**Computed effects of successive edits to a nanobody against a sigma-70 region 4 protein**

The target is the RNA polymerase sigma-70 region 4 domain-containing protein from Solibaculum mannosilyticum.

Target sequence: MTAKEYLSRYLVAKREIDILLDQRQQLWEMMTKVTPTLQADRVQGGKPGKTEEIRAMYSDLENEIFERYKKMADLMLEVKHAIYGVQNDAQRRVLEYRYINGMTFEKIAVKTDYSWRQVCRIHGKALQKIKMS

Starting nanobody (VHH), numbered sequentially along the chain rather than by an antibody scheme: QVQLVESGGGLVQAGDSLRLSCAASGLNFSTAAMGWFRQAPGREREFVASIFPGGYIRYGTDSVKGRFAISRDNAKNTMYLQMNSLKPEDTAVYYCAAIGYDSGGRVQLYWGQGTQVTVSS

Modelled complex:
Amino acid sequence: MTAKEYLSRYLVAKREIDILLDQRQQLWEMMTKVTPTLQADRVQGGKPGKTEEIRAMYSDLENEIFERYKKMADLMLEVKHAIYGVQNDAQRRVLEYRYINGMTFEKIAVKTDYSWRQVCRIHGKALQKIKMS
Amino acid sequence: QVQLVESGGGLVQAGDSLRLSCAASGLNFSTAAMGWFRQAPGREREFVASIFPGGYIRYGTDSVKGRFAISRDNAKNTMYLQMNSLKPEDTAVYYCAAIGYDSGGRVQLYWGQGTQVTVSS
Repeated sequence: MTAKEYLSRYLVAKREIDILLDQRQQLWEMMTKVTPTLQADRVQGGKPGKTEEIRAMYSDLENEIFERYKKMADLMLEVKHAIYGVQNDAQRRVLEYRYINGMTFEKIAVKTDYSWRQVCRIHGKALQKIKMS
Repeated sequence: QVQLVESGGGLVQAGDSLRLSCAASGLNFSTAAMGWFRQAPGREREFVASIFPGGYIRYGTDSVKGRFAISRDNAKNTMYLQMNSLKPEDTAVYYCAAIGYDSGGRVQLYWGQGTQVTVSS
């Protein structure tokens, strides 16, 4: 695993959660496609209906999202710990902007008042200082 | 006996604002997903806005986004829909909906009775 891959794990996890949140929204909307006045009967015709399947999927997805948030929090701490082991202030700041705050190199350049090329150079040197184990 | 009671509807002029409220009882409001839907006569029910615990918000269409704002007050067990710059096309019955868990741990969907919003030109 490269230092870049190692440091990316927090934001990758965060993006994966965003996908699941969108899926939960879709299940919510699917559950609401019945008429607003009739929710008394859960099953018609003796077979579990589509609504019960969607409700089960929603519940399962909520559990998955909860577990993913816990994992993301652990990854954030691991990635922050690795970044804070870098002694050079500029290198540490660039890594934090990139891998914690999720900034593009262009935005980091504006934020730091460095050129884009300087940000890329600092980033490359900073990756060489990362201790992954 | 989950109950959702909408209020705040009425007759207004185009360009006016209204604030709808949905008071909830009989469910754990702090963990409930809440939303607004609307239905105009002869049309299918349309998703307007939703808000989850933790503040994840979605709006149904671009024409609603930027004019309507959903919020919740967990201390009052109430969800709100602030509707600004109302248009005749917003005329509908507005329904509150909630997803909660019953005593058996099952996900349940609850609906209010609706409140009429009428926007005249």

All structures and outcomes below are computed by a structure prediction model, and none has been tested at the bench.

1. The first variant carries F52I/Y101I, made in the starting design. For F52I/Y101I, predicted binding to the target is much lower. In the starting design, Phe52 in CDR2 packs on target residues Arg24, Trp28 and Tyr58, while Tyr101 in CDR3 hydrogen-bonds to target Glu62. The variant has no reliable modelled interface, so its new contacts cannot be read. Isoleucine offers neither an aromatic ring at 52 nor a hydroxyl at 101, which may explain the loss, but the two edits are not separated. The starting design remains the running best.

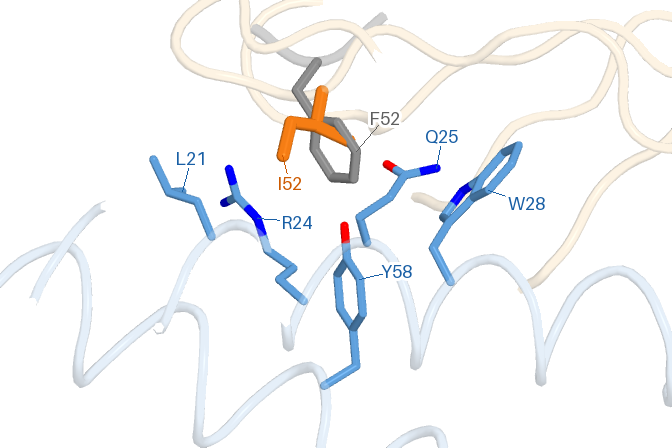
Close-up of F52I, with the old side chain in gray, the new one in orange and target residues Arg24, Gln25, Trp28 and Tyr58 among those in blue. The close-ups each come from a single predicted structure, whose polar contacts are dashed; some don't hold up in repeat predictions, and the text doesn't count them.

2. The next variant edits two neighbors in CDR3, R106Y/V107G. R106Y/V107G vs. the running best (predicted binding): a large advantage to the running best. Before the edits, Arg106 makes no steady contact with the target, whereas Val107 packs on target Arg55, Tyr58 and Ser59. No trustworthy placement emerges for either new residue. Glycine has no side chain to fill the space that valine occupies, a plausible contributor, though the share due to R106Y is unknown. The running best is unchanged.

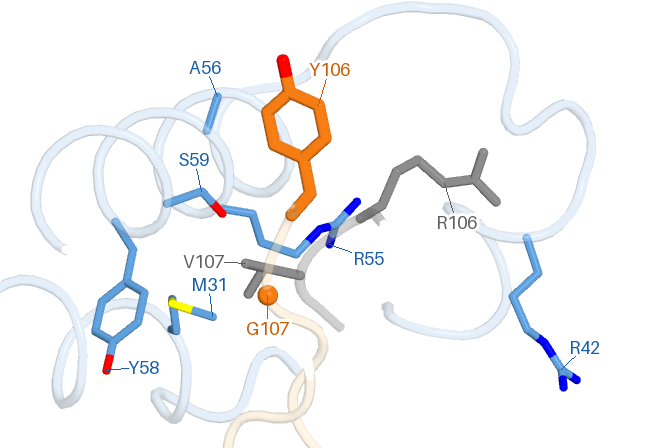
Close-up of V107G and R106Y near target residues Arg55, Tyr58 and Ser59.

3. This variant combines F52W in CDR2 with I99V in CDR3. Affinity annotation, as predicted (F52W/I99V): improvement over the running best. Trp52 keeps the packing of Phe52 on target Arg24, Trp28 and Tyr58, and adds both packing and a hydrogen bond to target Gln25. Val99 keeps the contacts of Ile99 with target Trp28, Met31 and Tyr58. The larger, partly polar ring of tryptophan probably accounts for the added Gln25 contacts, but the gain cannot be assigned to one edit. Both edits are carried forward in the new running best.

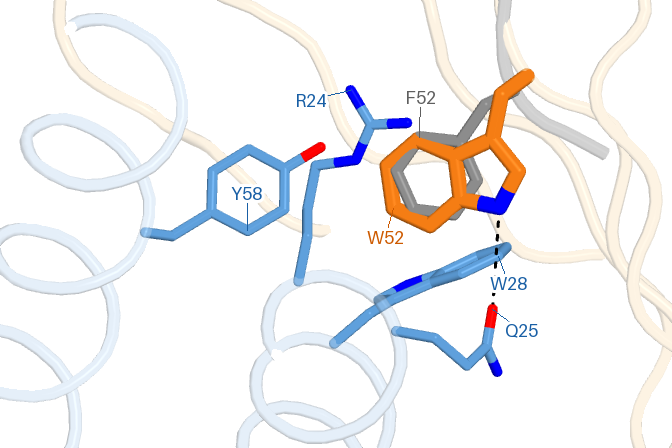
Close-up of F52W beside target residues Arg24, Gln25, Trp28 and Tyr58.

4. A single CDR3 edit follows, V107A. In our computational screen, V107A is predicted to weaken binding. In the running best, Val107 packs on target Met31, Arg55, Tyr58 and Ser59. Ala107 only grazes the last three and loses Met31. The likely reason is size: alanine has less nonpolar surface to bury. Val107 stays in the running best.

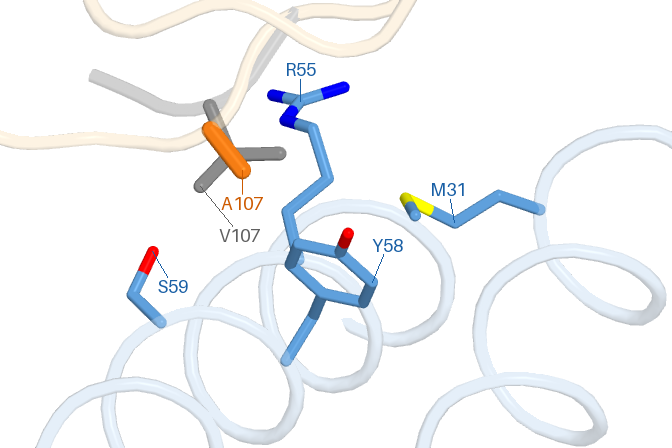
Close-up of V107A with target residues Met31, Arg55, Tyr58 and Ser59.

5. Two CDR2 positions become glutamine together, S50Q/W52Q. For S50Q/W52Q, predicted binding to the target is much lower. Ser50 hydrogen-bonds to target Gln25 and packs on target Trp28; Trp52 packs on target Arg24, Gln25, Trp28 and Tyr58 and also hydrogen-bonds to Gln25. The model gives no dependable position for either glutamine. Replacing an aromatic ring with a flexible polar chain plausibly costs packing at 52, but S50Q may contribute as well. Neither edit is kept.

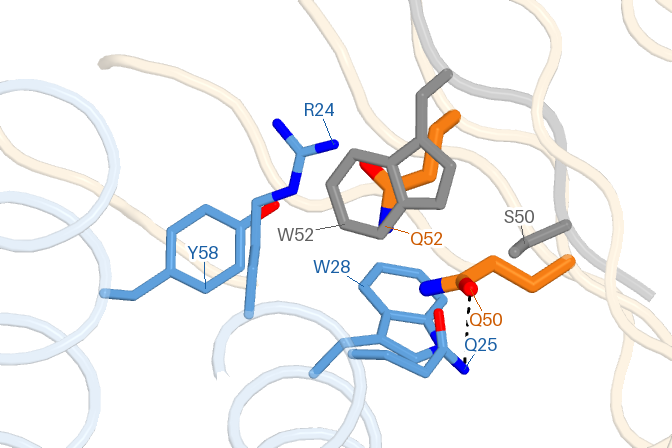
Close-up of W52Q and S50Q around target residues Arg24, Gln25, Trp28 and Tyr58.

6. The next pair is S50G in CDR2 and A97F in CDR3. S50G/A97F vs. the running best (predicted binding): a large advantage to the running best. Ser50 bridges target Gln25 and Trp28 as before, and Ala97 makes only slight contact with Trp28. The variant's interface is too uncertain to interpret. Glycine cannot supply serine's hydroxyl, and phenylalanine is far bulkier than alanine; either change could be responsible. The running best stands.

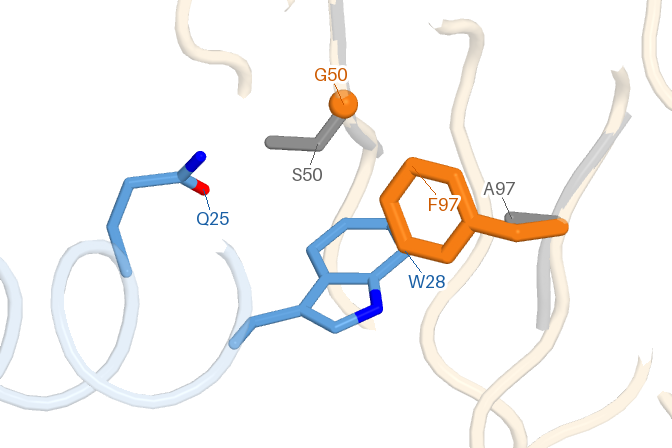
Close-up of S50G and A97F near target residues Gln25 and Trp28, with the variant laid onto the earlier design's pose.

7. This variant pairs A33G in CDR1 with W52F in CDR2, the latter restoring the starting residue. Affinity annotation, as predicted (A33G/W52F): improvement over the running best. Ala33 makes light contact with target Trp28 and Tyr58; Gly33 makes no steady contact. Phe52 keeps packing on Arg24 and Trp28 but gives up the Gln25 contacts and the packing on Tyr58. Elsewhere, the side chain of binder Tyr56 gains a hydrogen bond to the backbone of target Leu21 and packing on Gln25, while binder Phe47 loses its packing on Gln25. These mixed changes do not clearly explain the gain. Gly33 and Phe52 enter the new running best, alongside Val99.

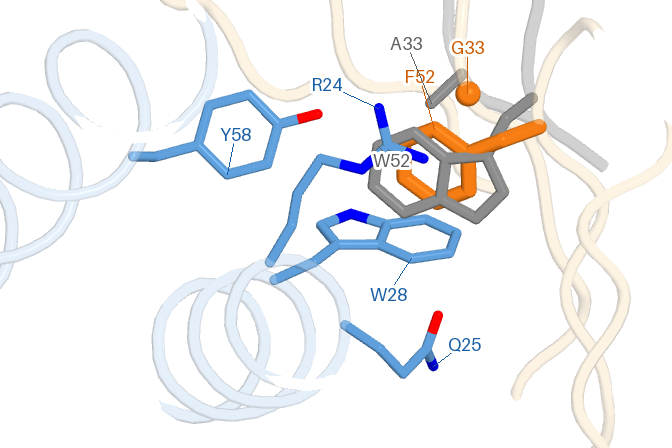
Close-up of W52F and A33G near target residues Arg24, Gln25, Trp28 and Tyr58.

8. Two CDR3 edits come together here, V99P/R106S. In our computational screen, V99P/R106S is predicted to weaken binding greatly. Val99 packs on target Trp28, Met31 and Tyr58, and Arg106 now forms a salt bridge with target Glu52. The new contacts are not resolved with any confidence. Serine carries no charge to pair with Glu52, which may matter, but proline could equally be the cause. Val99 and Arg106 are retained.

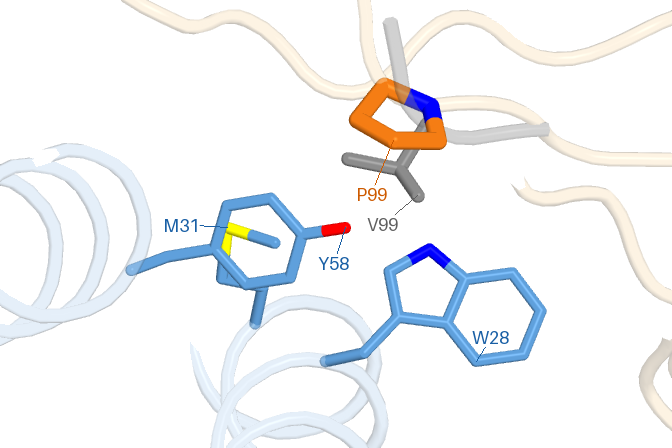
Close-up of V99P with target residues Trp28, Met31 and Tyr58.

9. V107A is tried again, now in the updated background. For V107A, predicted binding to the target is lower. Ala107 keeps packing on target Tyr58 and its backbone hydrogen-bonds to Arg55, but the packing of Val107 on Met31, Arg55 and Ser59 disappears. Binder Tyr56 also loses its packing on Gln25. As in the earlier background, the smaller side chain probably buries too little surface, and the backbone hydrogen bond does not appear to compensate. Val107 remains.

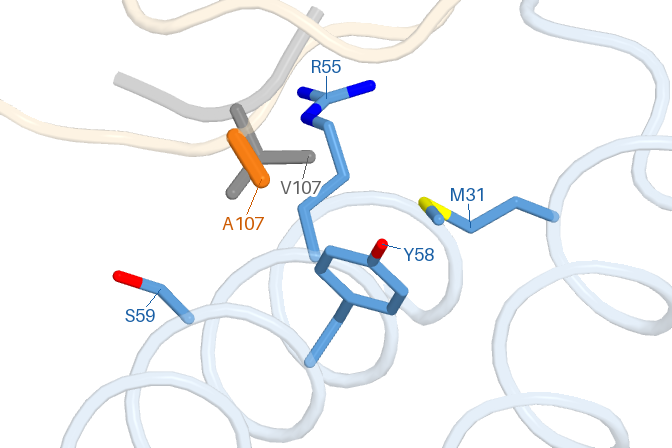
Close-up of V107A in the updated background, with target residues Met31, Arg55, Tyr58 and Ser59.

10. The next variant is a single CDR2 edit, F52R. F52R vs. the running best (predicted binding): a large advantage to the running best. Phe52 packs on target Arg24 and Trp28, and the replacement has no well-defined modelled contacts. Putting a positive charge where the binder faces Arg24 likely invites repulsion. Because the edit stands alone, the predicted loss belongs to this substitution. Phe52 stays.

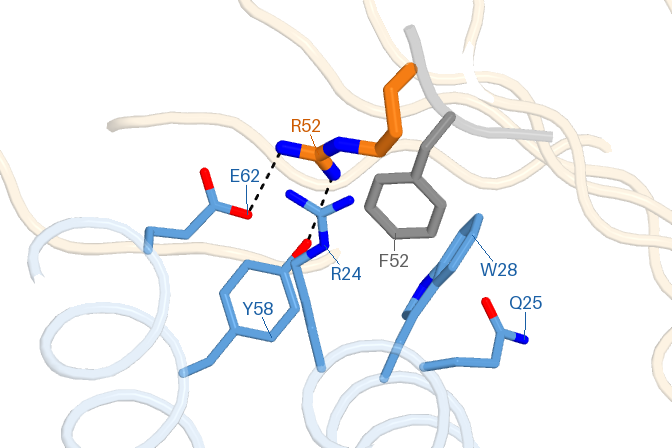
Close-up of F52R near target residues Arg24, Gln25, Trp28, Tyr58 and Glu62.

11. Another single CDR3 edit follows, L109A. Affinity annotation, as predicted (L109A): improvement over the running best. Leu109 packs on target Met31 and Thr32, and Ala109 still packs on both. Elsewhere, the backbone of Gly33 gains a hydrogen bond to target Trp28, while binder Arg106 comes close to the like charge of target Arg55 and Val107 loses its packing on Ser59. The smaller residue may let the interface settle slightly differently, though the contacts do not prove it. Ala109 is carried into the new running best.

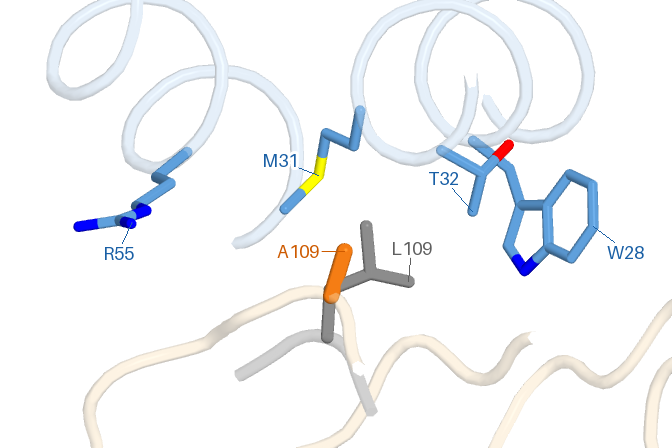
Close-up of L109A with target residues Trp28, Met31, Thr32 and Arg55.

12. This variant joins G35K in CDR1 to F52Y in CDR2. In our computational screen, G35K/F52Y is predicted to weaken binding greatly. Gly35 lies lightly against target Trp28, and Phe52 packs on Arg24, Trp28 and Tyr58. Neither new side chain can be placed reliably. Lysine brings length and charge to a position that held no side chain, a probable source of strain, but the effect of tyrosine is not isolated. Both edits are dropped.

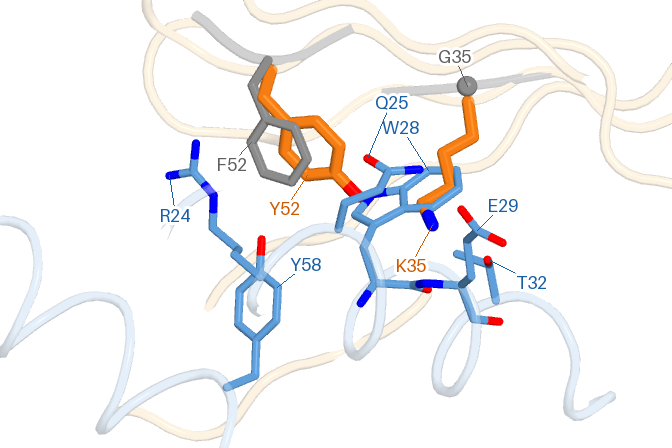
Close-up of F52Y and G35K near target residues Arg24, Trp28 and Tyr58, with the variant laid onto the earlier design's pose.

13. V99P returns, this time without a partner. For V99P, predicted binding to the target is much lower. Val99 packs on target Trp28, Met31 and Tyr58, and no credible set of contacts replaces these. Proline restricts the backbone, which may disturb the CDR3 loop. This variant shows that V99P alone is enough for a large predicted loss, although R106S may still have contributed in the earlier pair. Val99 is kept.

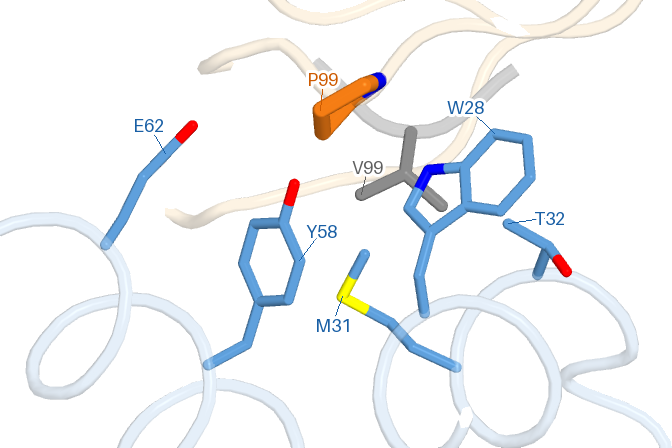
Close-up of V99P alone, with target residues Trp28, Met31 and Tyr58.

14. The next pair is G33D in CDR1 and Y101N in CDR3. G33D/Y101N vs. the running best (predicted binding): a large advantage to the running best. Asp33 keeps the backbone hydrogen bond to target Trp28 and adds a salt bridge with Arg24 and a hydrogen bond to Tyr58. Asn101, however, loses both the hydrogen bond and the packing that Tyr101 makes with Glu62, and Val107 loses its packing on Arg55. The lost tyrosine contacts may outweigh the new ones at 33, but the pair does not settle this. The running best is unchanged.

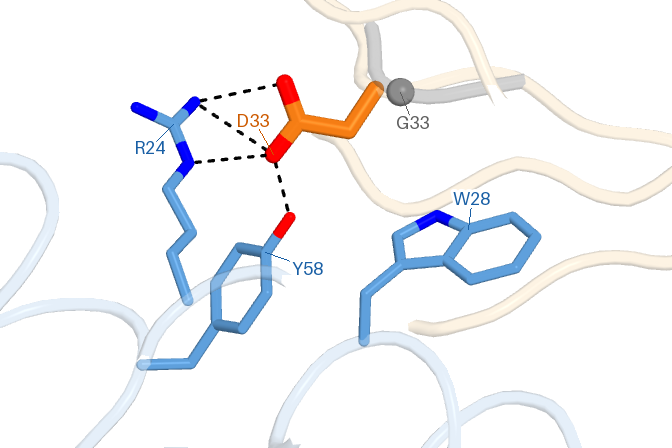
Close-up of G33D with target residues Arg24, Trp28 and Tyr58.

15. Here G33A in CDR1 accompanies Y101I in CDR3. Affinity annotation, as predicted (G33A/Y101I): a steep decline from the running best. Ala33 preserves the backbone hydrogen bond to target Trp28, whereas Ile101 makes no steady contact in place of Tyr101's hydrogen bond and packing on Glu62. Binder Gln108 gains a hydrogen bond to Arg55, but Tyr56 loses its contacts with the Leu21 backbone and Gln25. Isoleucine cannot hydrogen-bond through its side chain, a likely part of the loss. Gly33 and Tyr101 stay.

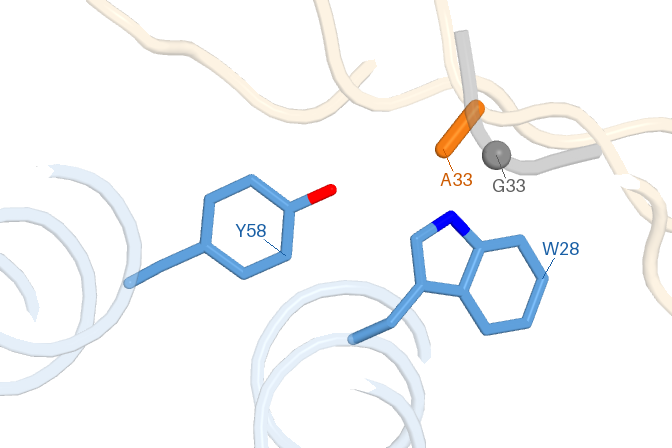
Close-up of G33A with target residues Trp28 and Tyr58.

The overall best is the L109A variant, which differs from the starting design by A33G/I99V/L109A and is predicted to bind far better than it.

Final sequence: QVQLVESGGGLVQAGDSLRLSCAASGLNFSTAGMGWFRQAPGREREFVASIFPGGYIRYGTDSVKGRFAISRDNAKNTMYLQMNSLKPEDTAVYYCAAVGYDSGGRVQAYWGQGTQVTVSS

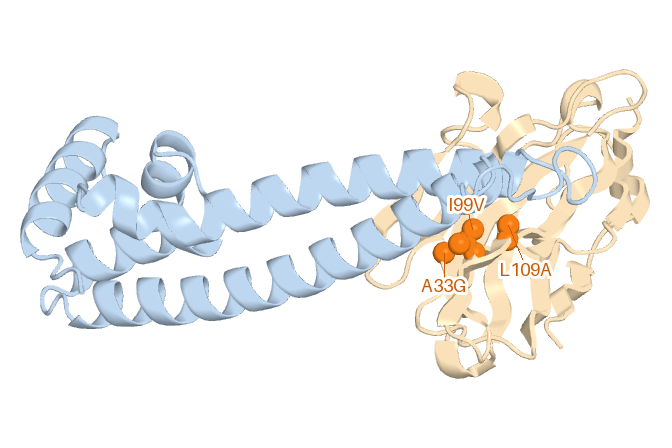
The whole final complex, with the target in pale blue, the binder in pale orange and the side chains that differ from the start as orange spheres.

The predictions favor a binder that gathers around target Trp28 with compact, mostly nonpolar residues and holds the edges with a few polar contacts. Position 52 suits a nonpolar aromatic: Phe and Trp both appear in improved designs, Arg alone is strongly disfavored, and Ile, Gln and Tyr fail only in pairs. Position 99 accepts Val or Ile but not Pro. Position 107 favors Val; Ala is weaker in two backgrounds, and Gly does badly alongside R106Y. At 109, Ala is preferred to Leu.

Tyr101 appears valuable for reaching Glu62, since all three variants that replace it fall far behind, but each carries a second edit. Arg106 can pair with Glu52, and Ser50 with Gln25; their replacements also fail only in combination. Small residues seem prudent at 33, 35 and 97, with the same doubt. Phe37, Phe47, Tyr56, Arg58 and Trp111 also contact the target, but no edit tests them. What to avoid most clearly is positive charge at 52, proline at 99 and a trimmed side chain at 107.